Tuning an antibody Fv against the deacetylase LpxC

The target, a sequence from the UDP-3-O-[3-hydroxymyristoyl] N-acetylglucosamine deacetylase (LpxC) of Pseudomonadota: MGMIQRGINLMLHQRTLDKPISAAGVGLHTGQRVEMTLRPASEDIGIRFRRLDIDPVQEIQANAHNVTDTKLGTTITQNDASIMTVEHLLAAFSGLGIDNAYVDIHGPEVPIMDGSAASFILLVELAGIKEQKAPKKFLRIKKKSKSRGRR

The starting binder, an antibody Fv: VH: QVQLVQSGAEVKKPGASVKVSCRASGYNVKYSYISWVRQAPGQGLEWMGWINAYDGKTDYSQKLQGRVTMTTDTSTNTVYMELRTLQSDDTAVYYCARHAEFYFGGLTISYKEVWGQGTTVTVSS VL: DVVMTQSPLSLPVTLGQPASISCRSSQSLLDSDGDTRLNWFQQGPGQSPRRLIYKVSKRDSGVPDRFSGSGSGTDFTLKISRVEAEDVGVYYCMQDLNLRWTFGGGTKVEIK

Residues are numbered sequentially along each chain, rather than by an antibody scheme. Binder residues carry a VH or VL label, and the rest belong to the target. All structures and binding effects here were predicted by computation, and none is an experimental finding.

The site combined a helix, running from Ala118 to Leu126, with a strand spanning Ile21 to Gly25 and nearby loop residues Pro111, Met113 and Asp114. In the starting model, CDR-H3 made most of the contacts. The backbones of VH Thr108 and VH Ser110 hydrogen-bonded to those of Ala24 and Ser22, while neighbouring side chains lay against the helix. VL Asp33 formed a salt bridge with Arg33. Each trial made one swap in the working design, meaning the best design up to that point.

Trial 1. The VH Tyr103→Arg variant was predicted to be a stronger binder than the starting design. Neither the tyrosine nor the arginine at this CDR-H3 position made steady contact with the target, so the contacts did not explain the gain. An effect on loop shape or overall charge was possible. The swap was carried into the working design.

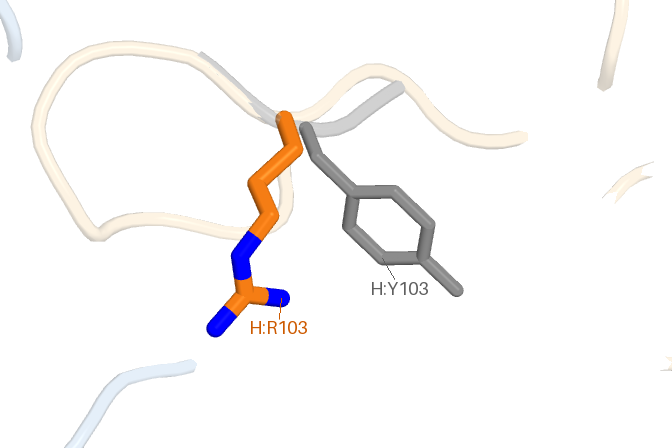
VH Tyr103→Arg, with the old side chain in gray and the new one in orange; target residues, blue in the close-ups, are too distant to appear here. Dashes in these pictures mark polar contacts in a single prediction; a bond that most other predictions lack is treated as absent in the text.

Trial 2. With VH Phe104→Thr, predicted recognition of the target was poorer. The phenylalanine had rested against Ser119 and Leu122 on the helix, with a backbone hydrogen bond to Ser119. Threonine only grazed Leu122, and the hydrogen bond disappeared. The broad ring probably both covered the helix and held the backbone in place, which a small polar side chain could not do. The phenylalanine stayed.

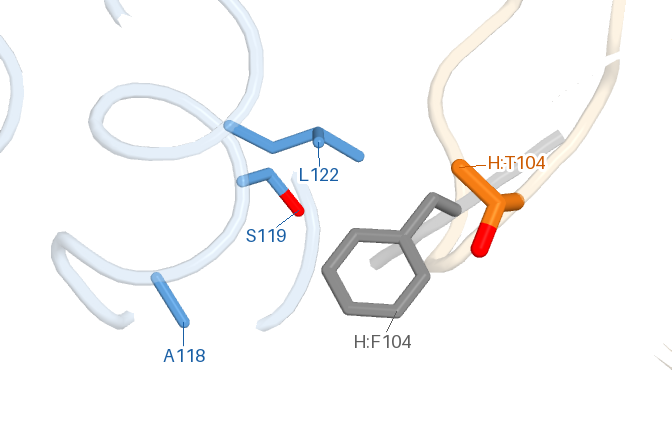
VH Phe104→Thr beside target Ala118, Ser119 and Leu122.

Trial 3. The VH Tyr111→Leu variant's affinity was estimated to be higher than that of the working design. Both side chains, in CDR-H3, leaned on Leu126, so the contact partner did not change. A compact aliphatic group may have fitted that leucine more comfortably than a large ring with a polar tip. The working design now held VH Arg103 and VH Leu111.

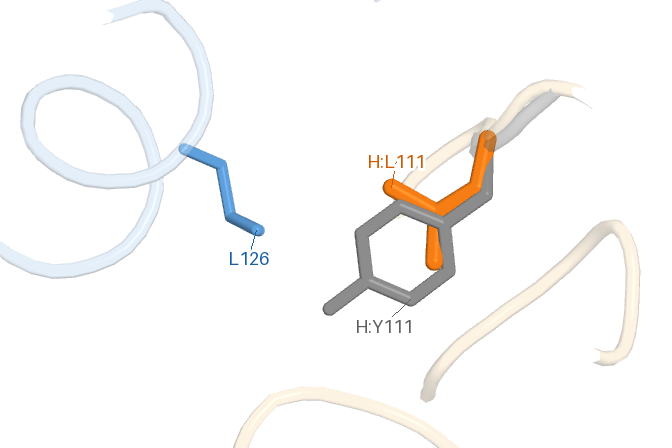
VH Tyr111→Leu next to target Leu126.

Trial 4. VH Phe102→Gly gave a much weaker predicted binder than the working design. The CDR-H3 ring had lain against Leu122, and glycine made no lasting contact. The effects spread along the loop: VH Phe104 lost Ala118, and VH Leu107 lost Phe120 while picking up Met113. This suggested that the ring braced the loop as well as covering the helix, and it was retained.

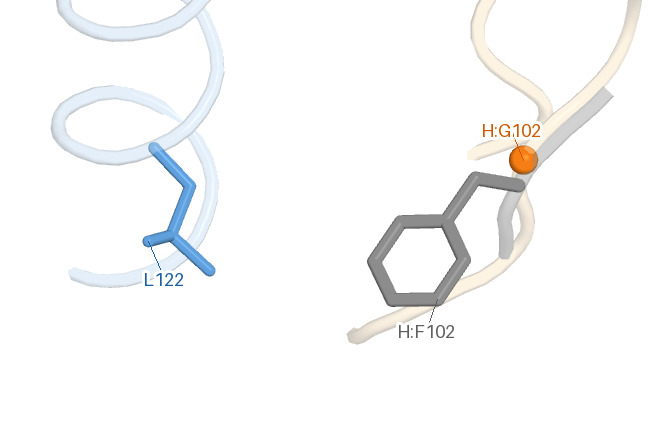
VH Phe102→Gly near target Leu122.

Trial 5. In the VL Lys55→Arg variant, modelled recognition was essentially unchanged. The lysine, in CDR-L2, sat close to the positively charged Arg33, and so did its replacement. Trading one cation for another presumably left any repulsion in place. The working design kept the lysine.

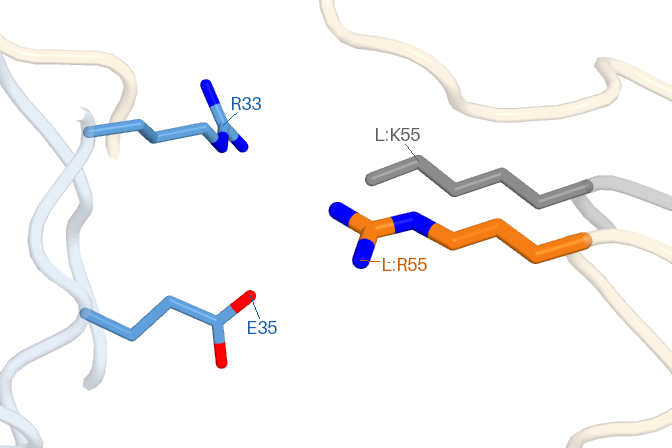
VL Lys55→Arg with target Arg33 and Glu35.

Trial 6. For VH Leu107→Phe, estimated affinity fell below that of the working design. This CDR-H3 leucine nestled among Pro111, Ser119, Phe120 and Leu123. Phenylalanine kept those partners and added Ala23, but VH Phe104 came away from Ala118 and VH Leu111 from Leu126. The larger ring seemed to fit only by shifting the rest of the loop, so the swap was dropped.

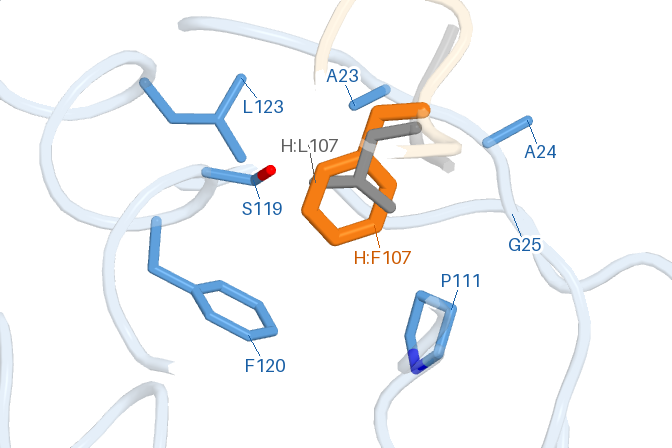
VH Leu107→Phe among target residues including Ala23, Pro111, Ser119, Phe120 and Leu123.

Trial 7. The VH Leu107→Asn variant was predicted to bind far more weakly than the working design. Asparagine gave up the leucine's contacts and settled against Met113 instead, while VH Phe104 again lost Ala118. Although close to leucine in size, a polar amide was probably a poor match for this largely greasy pocket. Taken with the phenylalanine result, this pointed to a need for both nonpolar character and moderate bulk. Leucine remained.

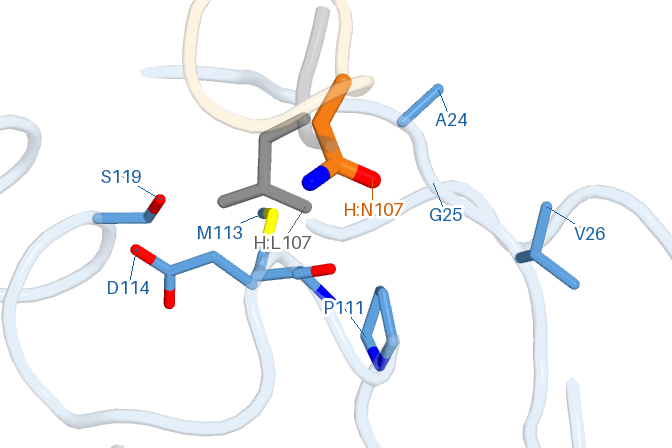
VH Leu107→Asn with target residues including Pro111, Met113, Asp114 and Ser119.

Trial 8. With VH Gly106→Lys, computed recognition was poorer. The CDR-H3 glycine had only brushed Ala24, Gly25 and Met113, and lysine merely skimmed Ala24 and Gly25. Meanwhile VH Leu107 lost Pro111 and VH Leu111 lost Leu126. Glycine may have allowed a backbone shape, or a close approach, that a long charged side chain disturbed. The swap was not kept.

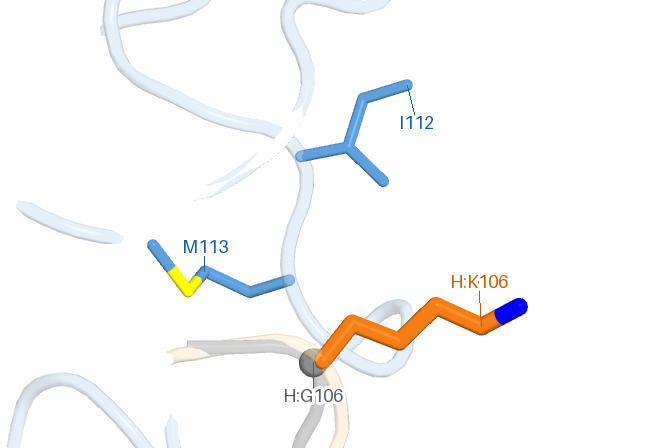
VH Gly106→Lys near target Ile112 and Met113.

Trial 9. The VH Ile109→Asp variant's affinity was estimated to be far below that of the working design. This CDR-H3 isoleucine bridged strand and helix, touching Ile21, Leu122, Leu123 and Leu126. The aspartate variant could not be placed reliably, so its contacts were unknown. Burying a carboxylate among those hydrocarbon side chains would likely be costly, and the swap was discarded.

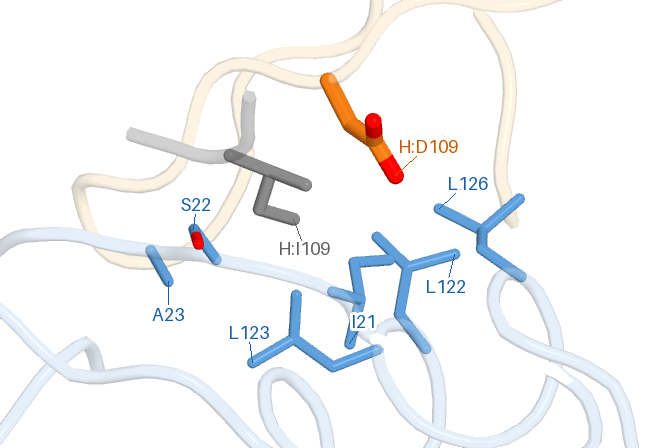
VH Ile109→Asp with target residues including Ile21, Leu122, Leu123 and Leu126.

Trial 10. VH Ile109→His made a much weaker binder than the working design in the predictions. Histidine kept Leu122 and Leu123 and turned to Ser119, forming a hydrogen bond, but it lost Ile21 and Leu126. VH Leu107 also lost Leu123. The new bond apparently could not make up for the missing hydrophobic packing, so isoleucine stayed.

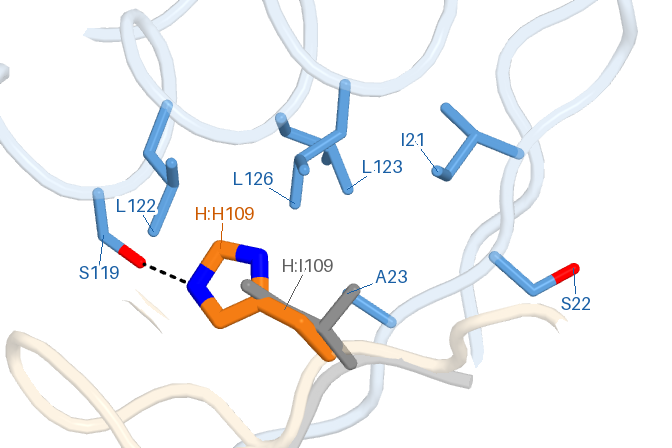
VH Ile109→His with target residues including Ile21, Ser119, Leu122, Leu123 and Leu126.

Trial 11. In the VH Gly105→Met variant, predicted recognition remained about the same. The CDR-H3 glycine had made a backbone hydrogen bond to Ser119. Methionine lost this but lay against Ala118, while VH Leu111 slipped off Leu126. The gain and the losses may have roughly cancelled, and the working design kept its glycine.

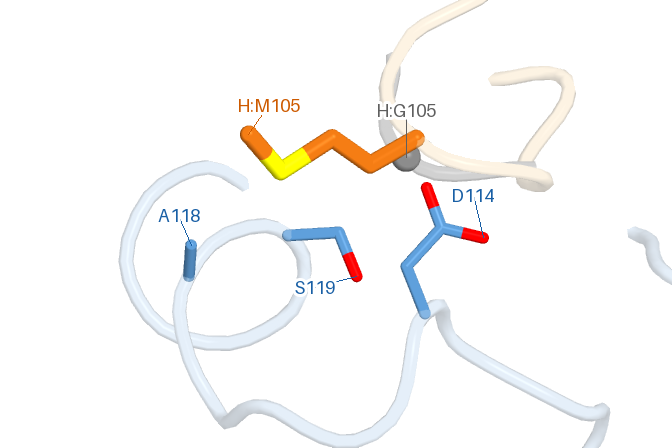
VH Gly105→Met beside target Asp114, Ala118 and Ser119.

Trial 12. For VH Leu111→Gly, the affinity estimate was lower than for the working design. Without a side chain, the position no longer held on to Leu126. Leucine's earlier advantage over tyrosine was therefore unlikely to be a matter of smaller size alone, since some nonpolar contact seemed useful here. Leucine was retained.

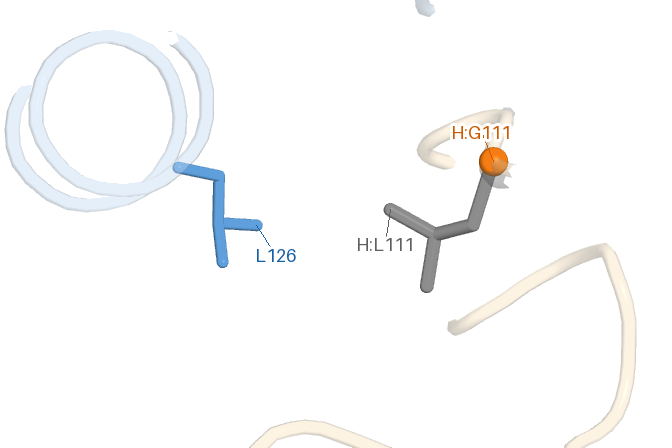
VH Leu111→Gly next to target Leu126.

Trial 13. The VH Tyr31→Leu variant was about level with the working design in predicted binding. The CDR-H1 tyrosine had touched Leu122 and Leu126 and hydrogen-bonded to Glu125. Leucine lost the bond but made contact with the same residues, suggesting that covering this face of the helix mattered more than the hydroxyl did. With no clear gain, the tyrosine stayed.

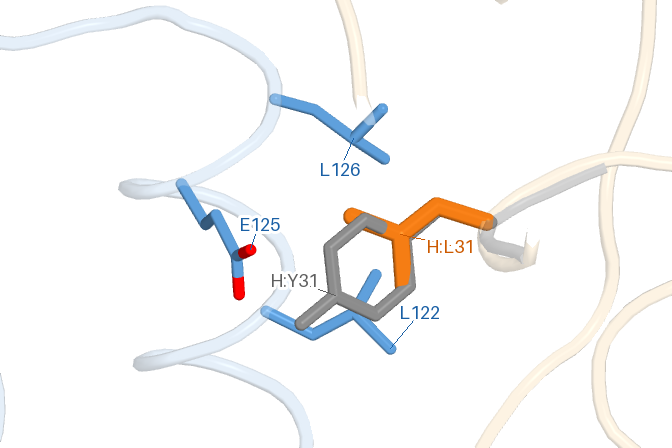
VH Tyr31→Leu against target Leu122, Glu125 and Leu126.

Trial 14. With VH Ile109→Leu, modelled recognition was far poorer. Leucine held Leu122 and Leu123 but, like histidine, missed Ile21 and Leu126, and VH Leu111 lost Leu126 too. Leucine and isoleucine are isomers, so hydrophobicity alone was evidently not enough. Isoleucine's branch next to the backbone probably gave it the shape to span strand and helix, and it was kept.

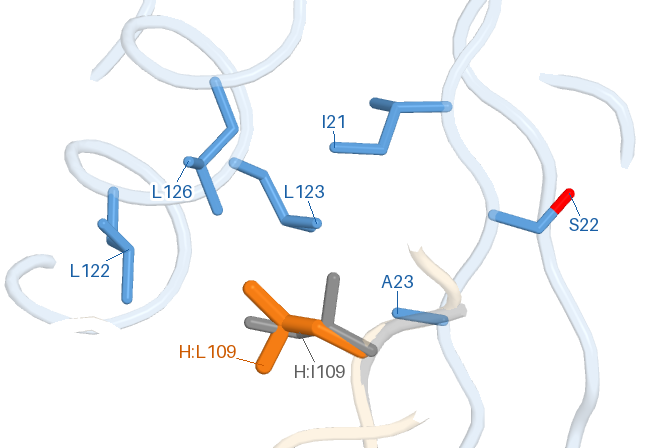
VH Ile109→Leu with target residues including Ile21, Leu122, Leu123 and Leu126.

The best design overall carried VH Tyr103→Arg and VH Tyr111→Leu. It was predicted to bind far better than the starting design, with a confidently modelled interface.

Its sequence: VH: QVQLVQSGAEVKKPGASVKVSCRASGYNVKYSYISWVRQAPGQGLEWMGWINAYDGKTDYSQKLQGRVTMTTDTSTNTVYMELRTLQSDDTAVYYCARHAEFRFGGLTISLKEVWGQGTTVTVSS VL: DVVMTQSPLSLPVTLGQPASISCRSSQSLLDSDGDTRLNWFQQGPGQSPRRLIYKVSKRDSGVPDRFSGSGSGTDFTLKISRVEAEDVGVYYCMQDLNLRWTFGGGTKVEIK

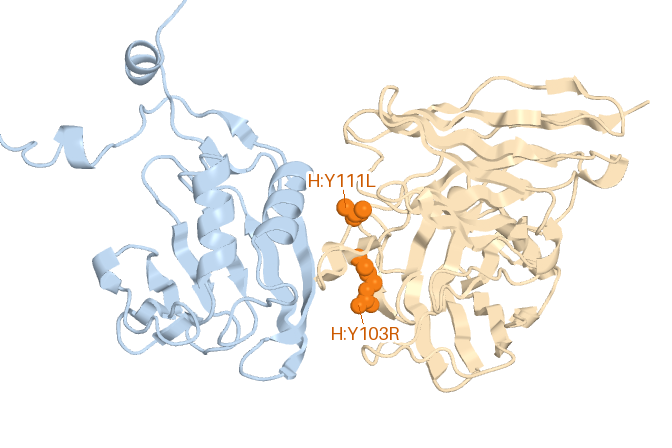
The final complex, with the target in pale blue, the binder in pale orange and the side chains that differ from the start as orange spheres.

For this target, the predictions favored a CDR-H3 that paired its backbone with Ser22 and Ala24 and laid well-fitted nonpolar side chains along the helix. VH 109 was especially demanding, preferring isoleucine to reach from Ile21 to Leu126. Leucine was favored at VH 107, in the pocket by Phe120, and at VH 111, against Leu126. Phenylalanines at VH 102 and VH 104 covered Leu122, and glycine suited VH 106. Arginine was preferred to tyrosine at VH 103, for reasons the contacts left open. VH 31, VH 105 and VL 55 tolerated the swaps tried, while the salt bridge from VL Asp33 to Arg33 persisted but was never tested.

The predictions argued against polar or charged groups in the hydrophobic pockets, stripping away side chains that covered the helix, and adding bulk at VH 106 or VH 107. Even a swap as mild as isoleucine to leucine was costly where the fit appeared to depend on shape.